The target, an ArpU family transcriptional regulator from Lactobacillus: MSLLFPEINKKRTLENVSGFFKKDLPRLLLMSGRNLTDLSSPKLSAAPGSSNFGNSNEDKLINGIDAEAMVEAVYDSIHHCSHPSQIILIELFVKRKSWQDVKPMVYSEQYKFSYLRRQAMFDFANSFDYWQKVHHCQPIISLTDFS

The starting design, a 94-residue minibinder: MTIKEIAEKLSKAKSKDELLEIMKEVVKEKKIDPDKMNSDLNELKAELKKSNNEYAVDLAYDLESFQDHYIKKYGKDYEVTQDQLQSFVNTLLQ

Modelled complex:
Amino acid sequence: MSLLFPEINKKRTLENVSGFFKKDLPRLLLMSGRNLTDLSSPKLSAAPGSSNFGNSNEDKLINGIDAEAMVEAVYDSIHHCSHPSQIILIELFVKRKSWQDVKPMVYSEQYKFSYLRRQAMFDFANSFDYWQKVHHCQPIISLTDFS
Amino acid sequence: MTIKEIAEKLSKAKSKDELLEIMKEVVKEKKIDPDKMNSDLNELKAELKKSNNEYAVDLAYDLESFQDHYIKKYGKDYEVTQDQLQSFVNTLLQ
């Protein structure tokens, strides 16, 4: 079909996003000296046009990973998603609050919370590809899967 | 009823509401064994992720976030209770 927009493997992408928040993100926070509140706190960010402030030099790499750049990319990915996705990513996936606490924070007459949760995961995966490039992450990892 | 049979029954549901009503009855009847809750839920999630039914796959990831909350709050060895699971399924239905 379209070579510009290949079909996404939804199951594989969900698995990648789930594993990233569950396994990778806690380690990236530790490696960068950051904590959960750094992801939920407001900040001013110059997302487009971020310069390479030396964020990728060898002194910042631990086992070939620039954890600070990756955490910045996570922050921007979350905060540039739609409002419902941003809430779900922060409250359910970063803070790991209960469904009973998070569901009332996002209202939809058209969609059940499960659908909004799934859309938040896809939104993050797609957004994260771009922000990793903006922040010059090392390595670049894609959570979207095509096959 | 085995966990695989439960996943197959859920995979035949024709709507999210039908799937969740099946899940509600499965939990009410303790077909997910309260004495090995995490093990049964982990097996159920694995089977649901194989399904062609998008509502079944959604339930697997709904269960993932449900369990993640309790693991974060009480530690990786915490066994979720029957009442917690029932309350969660009721929340999905609302």
């Amino acid at each position: 079909m379209s070579l510009l927009f290949p079909e996404i493997n939804k199951k594989r992408t969900l698995e990648n996003v789930s594993g990233f928040f569950k396994k990778d993100l806690p380690r990236l926070l530790l490696m960068s000296g950051r904590n959960l509140t750094d992801l939920s706190s407001p900040k001013l960010s110059a997302a487009p046009g971020s310069s390479n402030f030396g964020n990728s030099n060898e002194d910042k790499l631990i086992n070939g990973i620039d954890a600070e750049a990756m955490v910045e990319a996570v922050y921007d990915s979350i905060h540039h998603c739609s409002h419902p996705s941003q809430i779900i990513l922060i409250e359910l996936f970063v803070k790991r609050k209960s469904w009973q606490d998070v569901k009332p924070m996002v209202y939809s007459e058209q969609y059940k919370f499960s659908y909004l949760r799934r859309q938040a995961m896809f939104d993050f995966a797609n957004s994260f590809d771009y922000w990793q490039k903006v922040h010059h992450c090392q390595p670049i990892i894609s959570l979207t899967d095509f096959s | 009823m085995t966990i695989k049979e439960i996943a197959e029954k859920l995979s035949k549901a024709k709507s999210k509401d039908e799937l969740l009503e099946i899940m509600k009855e499965v939990v009410k009847e303790k077909k997910i064994d309260p004495d090995k809750m995490n093990s049964d839920l982990n097996e159920l999630k694995a089977e649901l992720k194989k399904s062609n039914n998008e509502y079944a796959v959604d339930l697997a990831y709904d269960l993932e976030s449900f369990q993640d909350h309790y693991i974060k709050k009480y530690g990786k060895d915490y066994e979720v209770t029957q009442d917690q699971l029932q309350s969660f399924v009721n929340t999905l239905l609302q």

The site was largely helical and rich in positive charge. Target K11, L14, E15, S18 and K22 formed one stretch of it, L92 through K103 another, with the aromatic W99, and K112 through R118 a third. The binder met this surface mainly with helices 4 and 5. Nothing was measured in a laboratory: the structures were predicted, and each effect was judged by the prediction's interface score.

The first variant, D68→N in helix 4, ranked far lower than the starting design. Binder D68 had formed a salt bridge with target K22, and with asparagine the binder could not be placed reliably. Since the amide is nearly the same size as the acid, loss of the charge was the likely cause.

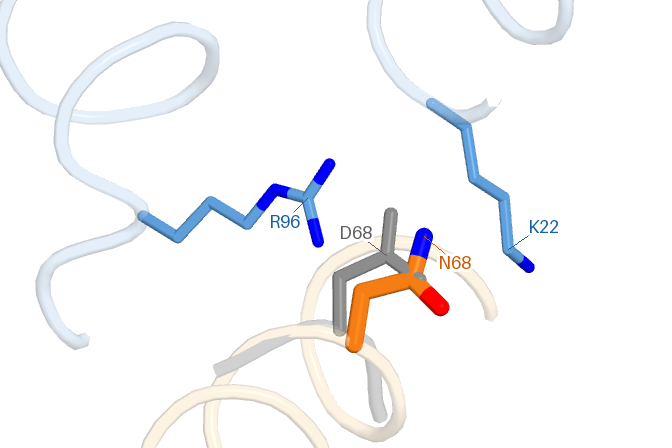
D68→N beside target K22 and R96, with the old side chain gray, the new one orange and target residues blue. Each close-up shows one of several predicted models, with close polar atoms joined by dashes; some don't hold up in repeat predictions, and the text doesn't count them.

With Y61→K and D62→K together, the modelled interface deteriorated sharply. From helix 4, binder Y61 had lain against target L14, E15 and S18, while D62 had touched target W99, hydrogen-bonded to S114 and paired with R117. No dependable complex emerged. Adding lysines opposite a basic surface probably caused repulsion, though neither mutation was tested alone.

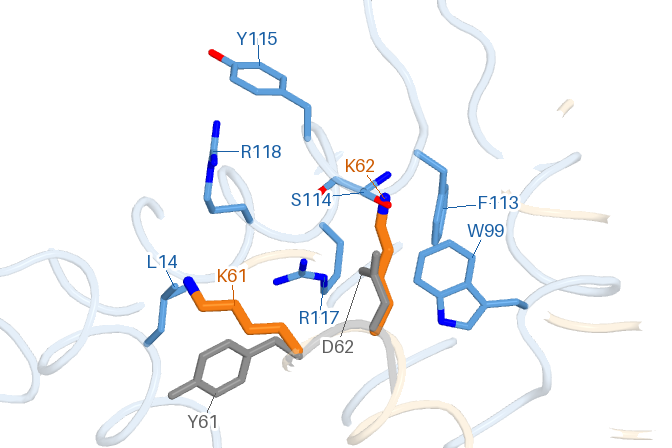
Y61→K and D62→K near target L14, W99, S114 and R117.

The binder mutation L92→G, in helix 5, was far inferior by the score. The leucine had rested on target W99, and without it the binding arrangement was uncertain. Glycine offers no side chain to cover an aromatic ring and also tends to destabilize helices, so either effect could have contributed.

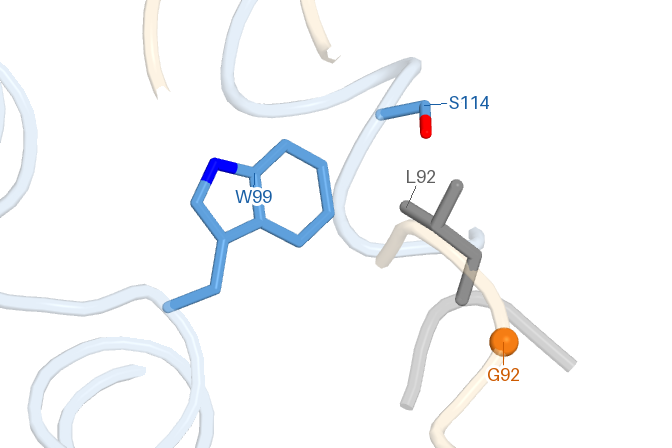
Binder L92→G beside target W99 and S114.

At the same position, L92→M ranked higher and became the running best. Methionine kept the packing against target W99. Elsewhere, binder K49 gained a salt bridge to target E15, while binder D17 and E54 lost theirs to target K112 and R118. A longer, flexible side chain may have let the binder settle differently, but this mixed exchange did not clearly explain the gain.

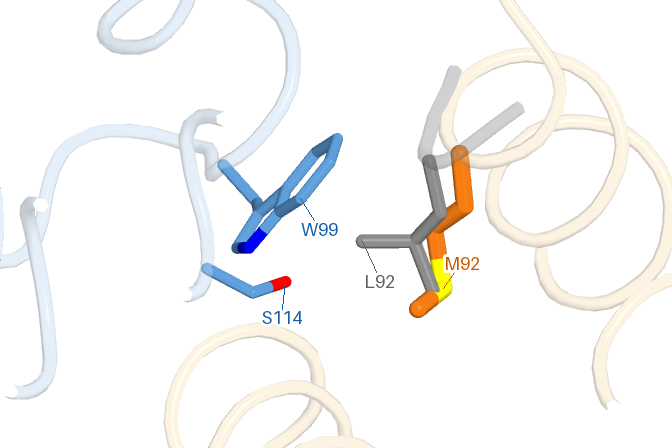
Binder L92→M beside target W99 and S114.

Adding D62→K and F88→I gave a variant predicted to bind far more weakly. Binder D62 had bonded to target W99, S114 and R117, and F88 in helix 5 had packed against target W99 and Q100. The new complex was too uncertain to read. Charge reversal beside an arginine and loss of an aromatic contact were both plausible causes.

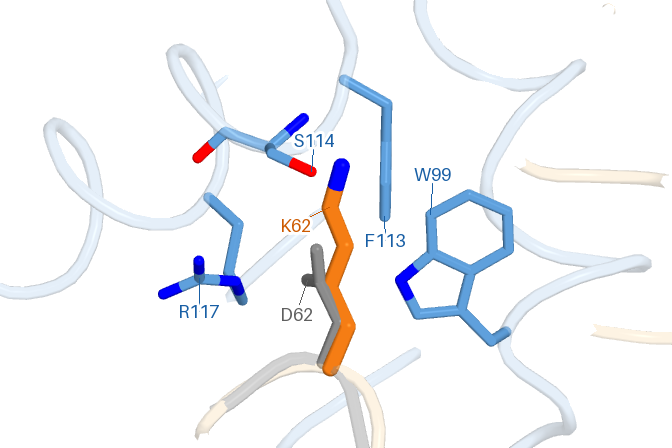
D62→K among target W99, F113, S114 and R117.

The modelled interface improved with N52→D and K72→A, and both were carried forward alongside M92. In a binder loop, N52 had only grazed target K11, whereas aspartate made a salt bridge to it. In helix 4, A72 gave up the lysine's contacts with target K95 but stayed against R96. Both mutations made the binder more negative, which probably suited the basic site, although their shares could not be separated.

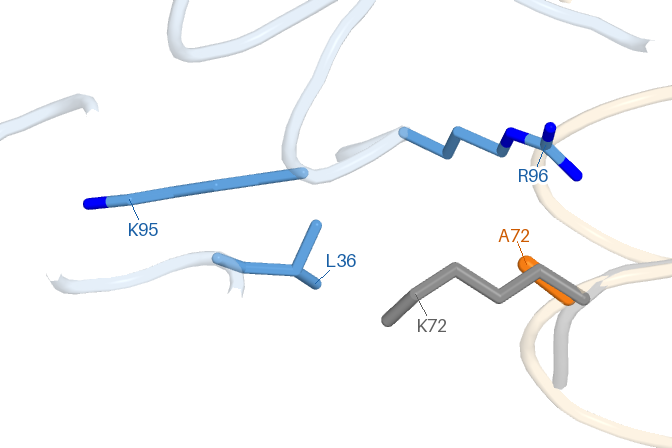
K72→A near target L36, K95 and R96.

On this new running best, D68→N again ranked far lower. As before, removing the acid that paired with target K22 left no trustworthy placement. The added negative charge elsewhere apparently could not replace a charge at this particular spot.

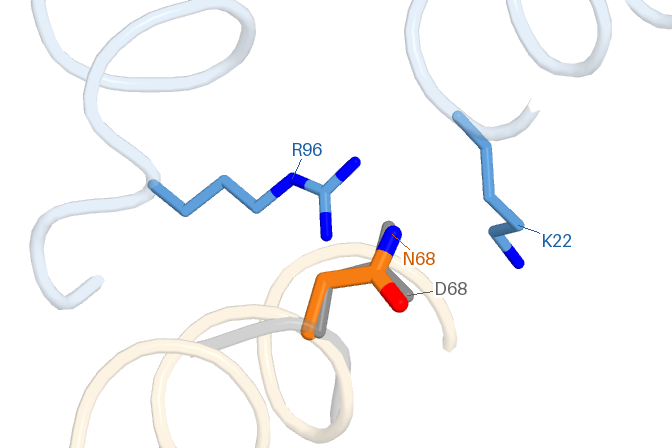
D68→N beside target K22 and R96.

The pair Y61→W and D62→A proved far inferior by the score. Binder W61 still lay on target L14, E15 and S18 and also reached R117 and M121, but lost the hydrogen bond to the E15 backbone. Binder A62 still touched target W99, without the acid's hydrogen bonds or its salt bridge to R117. The bridge from binder D52 to target K11 also disappeared. Broader packing seemingly did not make up for the lost polar contacts.

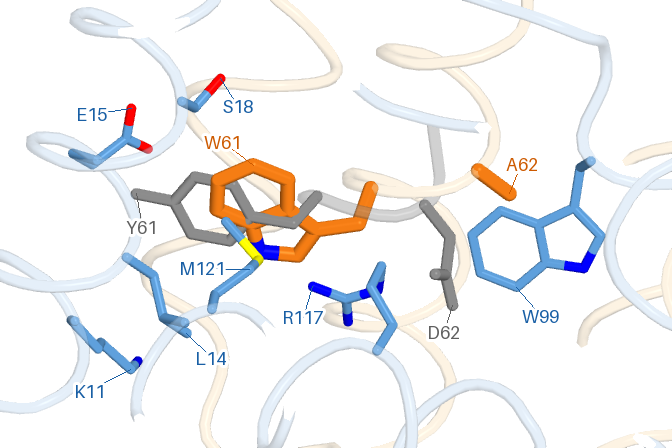
Y61→W and D62→A with target L14, E15, S18, W99, R117 and M121.

In helix 5, F88→Y with T91→Q made the modelled interface deteriorate greatly. Binder Y88 remained on target W99, while Q91 hydrogen-bonded to target Q100 but gave up the threonine's contacts with W99 and K103. Binder D62 also lost its hydrogen bond to target W99. More polar groups may have disturbed the packing around that ring, though such modest changes hardly explained so large a drop.

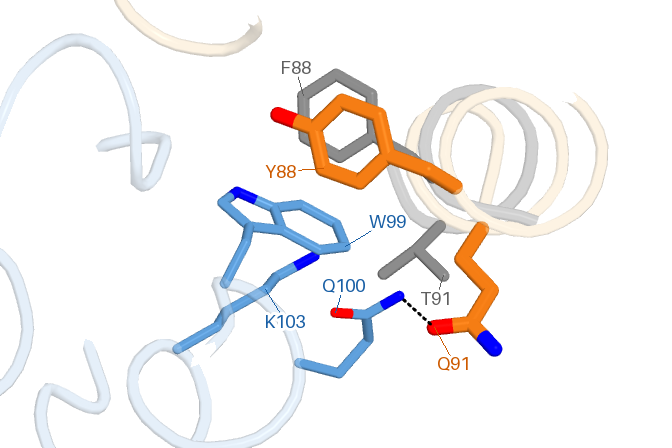
F88→Y and T91→Q near target W99, Q100 and K103.

The D68→T variant was predicted to bind much more weakly than the running best. Threonine, like asparagine, could not supply the salt bridge to target K22, and the prediction settled on no reliable complex. The agreement between two different neutral residues strengthened the inference that the charge mattered.

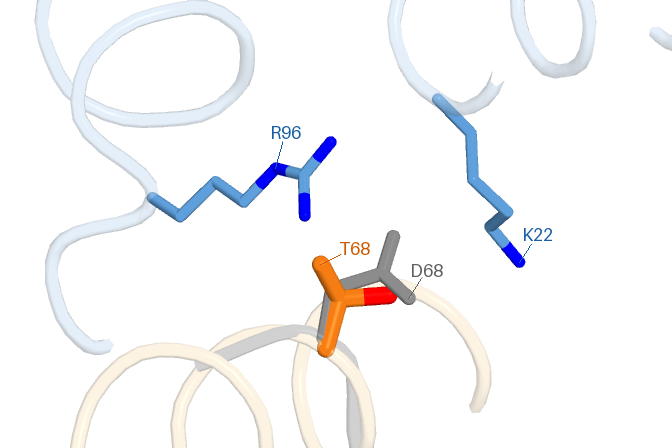
D68→T beside target K22 and R96.

Combining Y61→N with E64→D produced a much lower-ranking variant. Binder Y61 had covered target L14, E15 and S18, and E64 in helix 4 had both packed against and paired with target K22. The new contacts could not be established. Both side chains became shorter, so lost reach may have mattered even though the negative charge was kept.

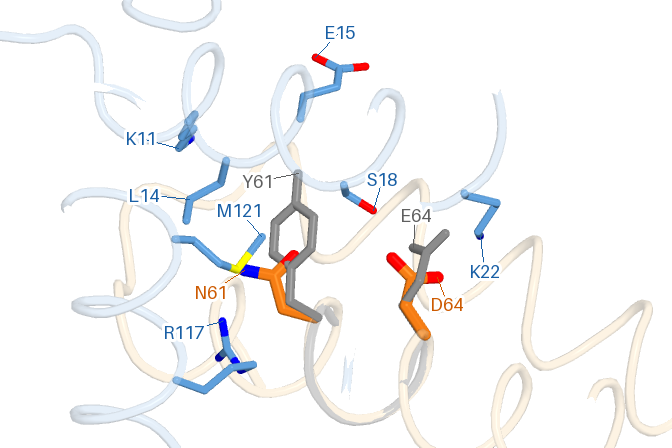
Y61→N and E64→D near target L14, E15, S18 and K22.

A variant carrying V57→W and M92→E was superior by the score and became the running best. In helix 4, V57 had scarcely reached target K11 and L14, whereas tryptophan packed against both and against K10. Binder E92 stayed on target W99 and added packing with Q100, plus a salt bridge and a backbone hydrogen bond to K103. Binder E54 regained its bridge to target R118, while D52 lost its bridge to target K11. The large ring probably filled spare room, and glutamate could pack with its stem while pairing through its tip, but neither mutation was isolated.

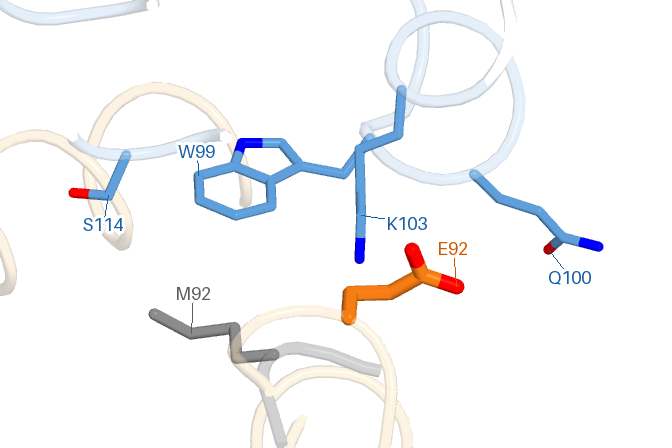
M92→E among target W99, Q100, K103 and S114.

After D62→L and S65→M, the modelled interface deteriorated severely. Binder D62 had bonded to target S114 and R117, while S65, a turn along helix 4, had touched the target's L92 and hydrogen-bonded to W99. The variant had no convincing placement. Nonpolar replacements could not make those bonds, and methionine may also have crowded the space.

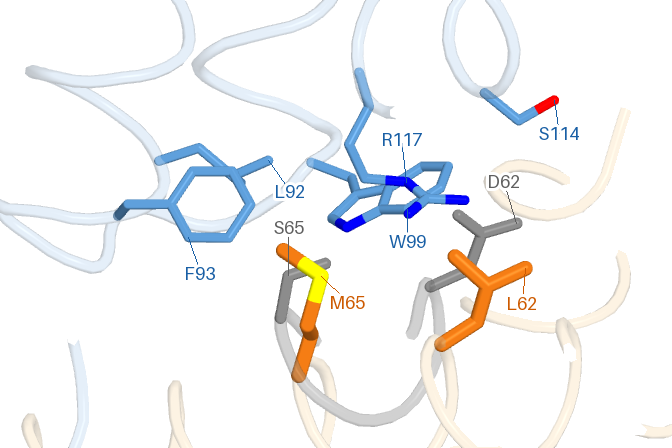
D62→L and S65→M near target L92, F93, W99, S114 and R117.

The single mutation D58→W in helix 4 ranked far lower. Aspartate had formed salt bridges with target R117 and R118; tryptophan instead lay against target L14, R118 and F122. Binder E54 also lost its bridge to target R118, and binder D62 its hydrogen bond to target S114. This arginine pair appeared to favor a countercharge over extra nonpolar surface.

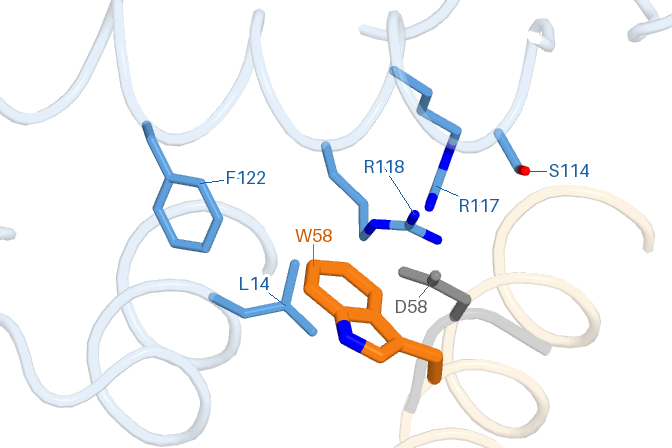
D58→W among target L14, S114, R117, R118 and F122.

H69→Y left the ranking essentially unchanged and was not carried forward. From helix 4, tyrosine kept the packing against target K97 and S98 but lost the histidine's hydrogen bonds to the backbone of target R96 and S98. Those bonds may have contributed little, or the returning salt bridge from binder D52 to target K11 may have offset their loss.

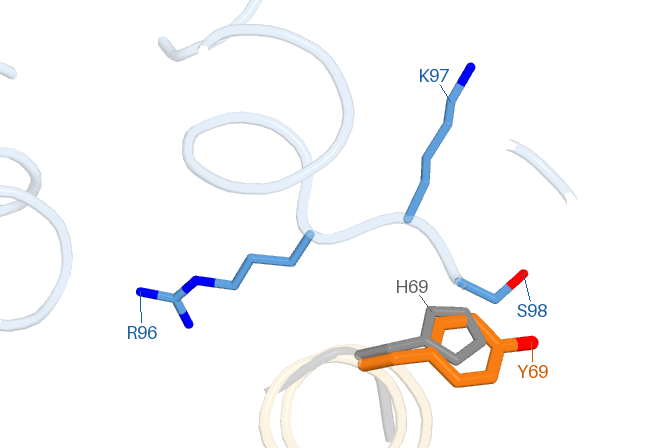
H69→Y beside target R96, K97 and S98.

With E64→W and F88→S, the binder was predicted to bind far more weakly. The mutations removed an acid paired with target K22 and a ring lying on target W99, and no clear binding arrangement remained. Either loss could have been responsible.

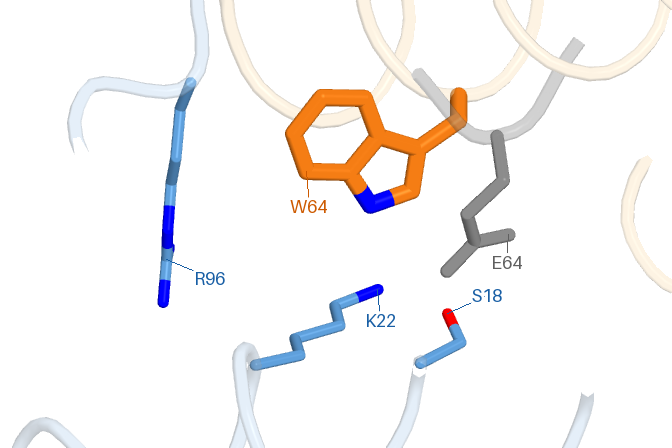
E64→W near target S18, K22 and R96.

E54→Y, in helix 4, was greatly inferior by the score. Glutamate had paired with target R118, and the tyrosine variant could not be positioned with confidence. Earlier running bests had lacked that bridge, so the loss of negative charge in general, or the bulk of the ring, may have mattered more than the specific contact.

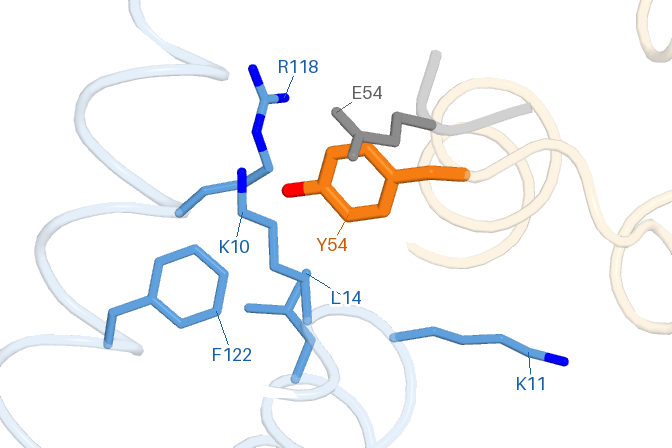
E54→Y near target K10, K11, L14, R118 and F122.

The best design overall carried N52→D, V57→W, K72→A and L92→E, the last by way of methionine. It ranked far higher than the start, and its interface was predicted with confidence.

Its sequence: MTIKEIAEKLSKAKSKDELLEIMKEVVKEKKIDPDKMNSDLNELKAELKKSDNEYAWDLAYDLESFQDHYIAKYGKDYEVTQDQLQSFVNTELQ

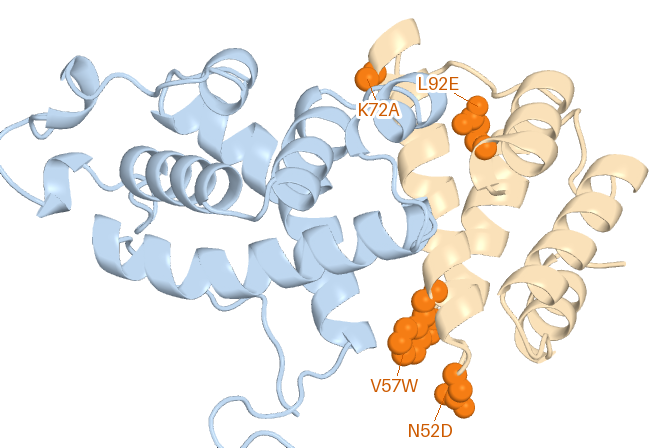
The whole final complex, with the target pale blue, the binder pale orange and the side chains that differ from the start as orange spheres.

For this target, the predictions favored a binder with a row of acids along helix 4: E54 and D58 toward target R118, D58 and D62 toward target R117, and E64 and D68 toward target K22. Single mutations supported this at binder positions 54, 58 and 68, whereas the evidence at 62 and 64 came only from paired changes. Among these acids, the favored design placed the aromatic W57 and Y61 over the target helix around L14, and a small hydrogen-bonding serine at 65. Binder position 69 accepted either histidine or tyrosine.

On helix 5, the predictions favored covering target W99 with F88 and a long side chain at binder position 92, either methionine or, alongside W57, a glutamate that also reached target K103. They disfavored glycine at 92, neutral or bulky replacements for the interface acids, and combinations that put lysine at 61 or 62 or altered F88. Extra bulk was favored where a small residue had made little contact, and disfavored where it displaced a salt bridge.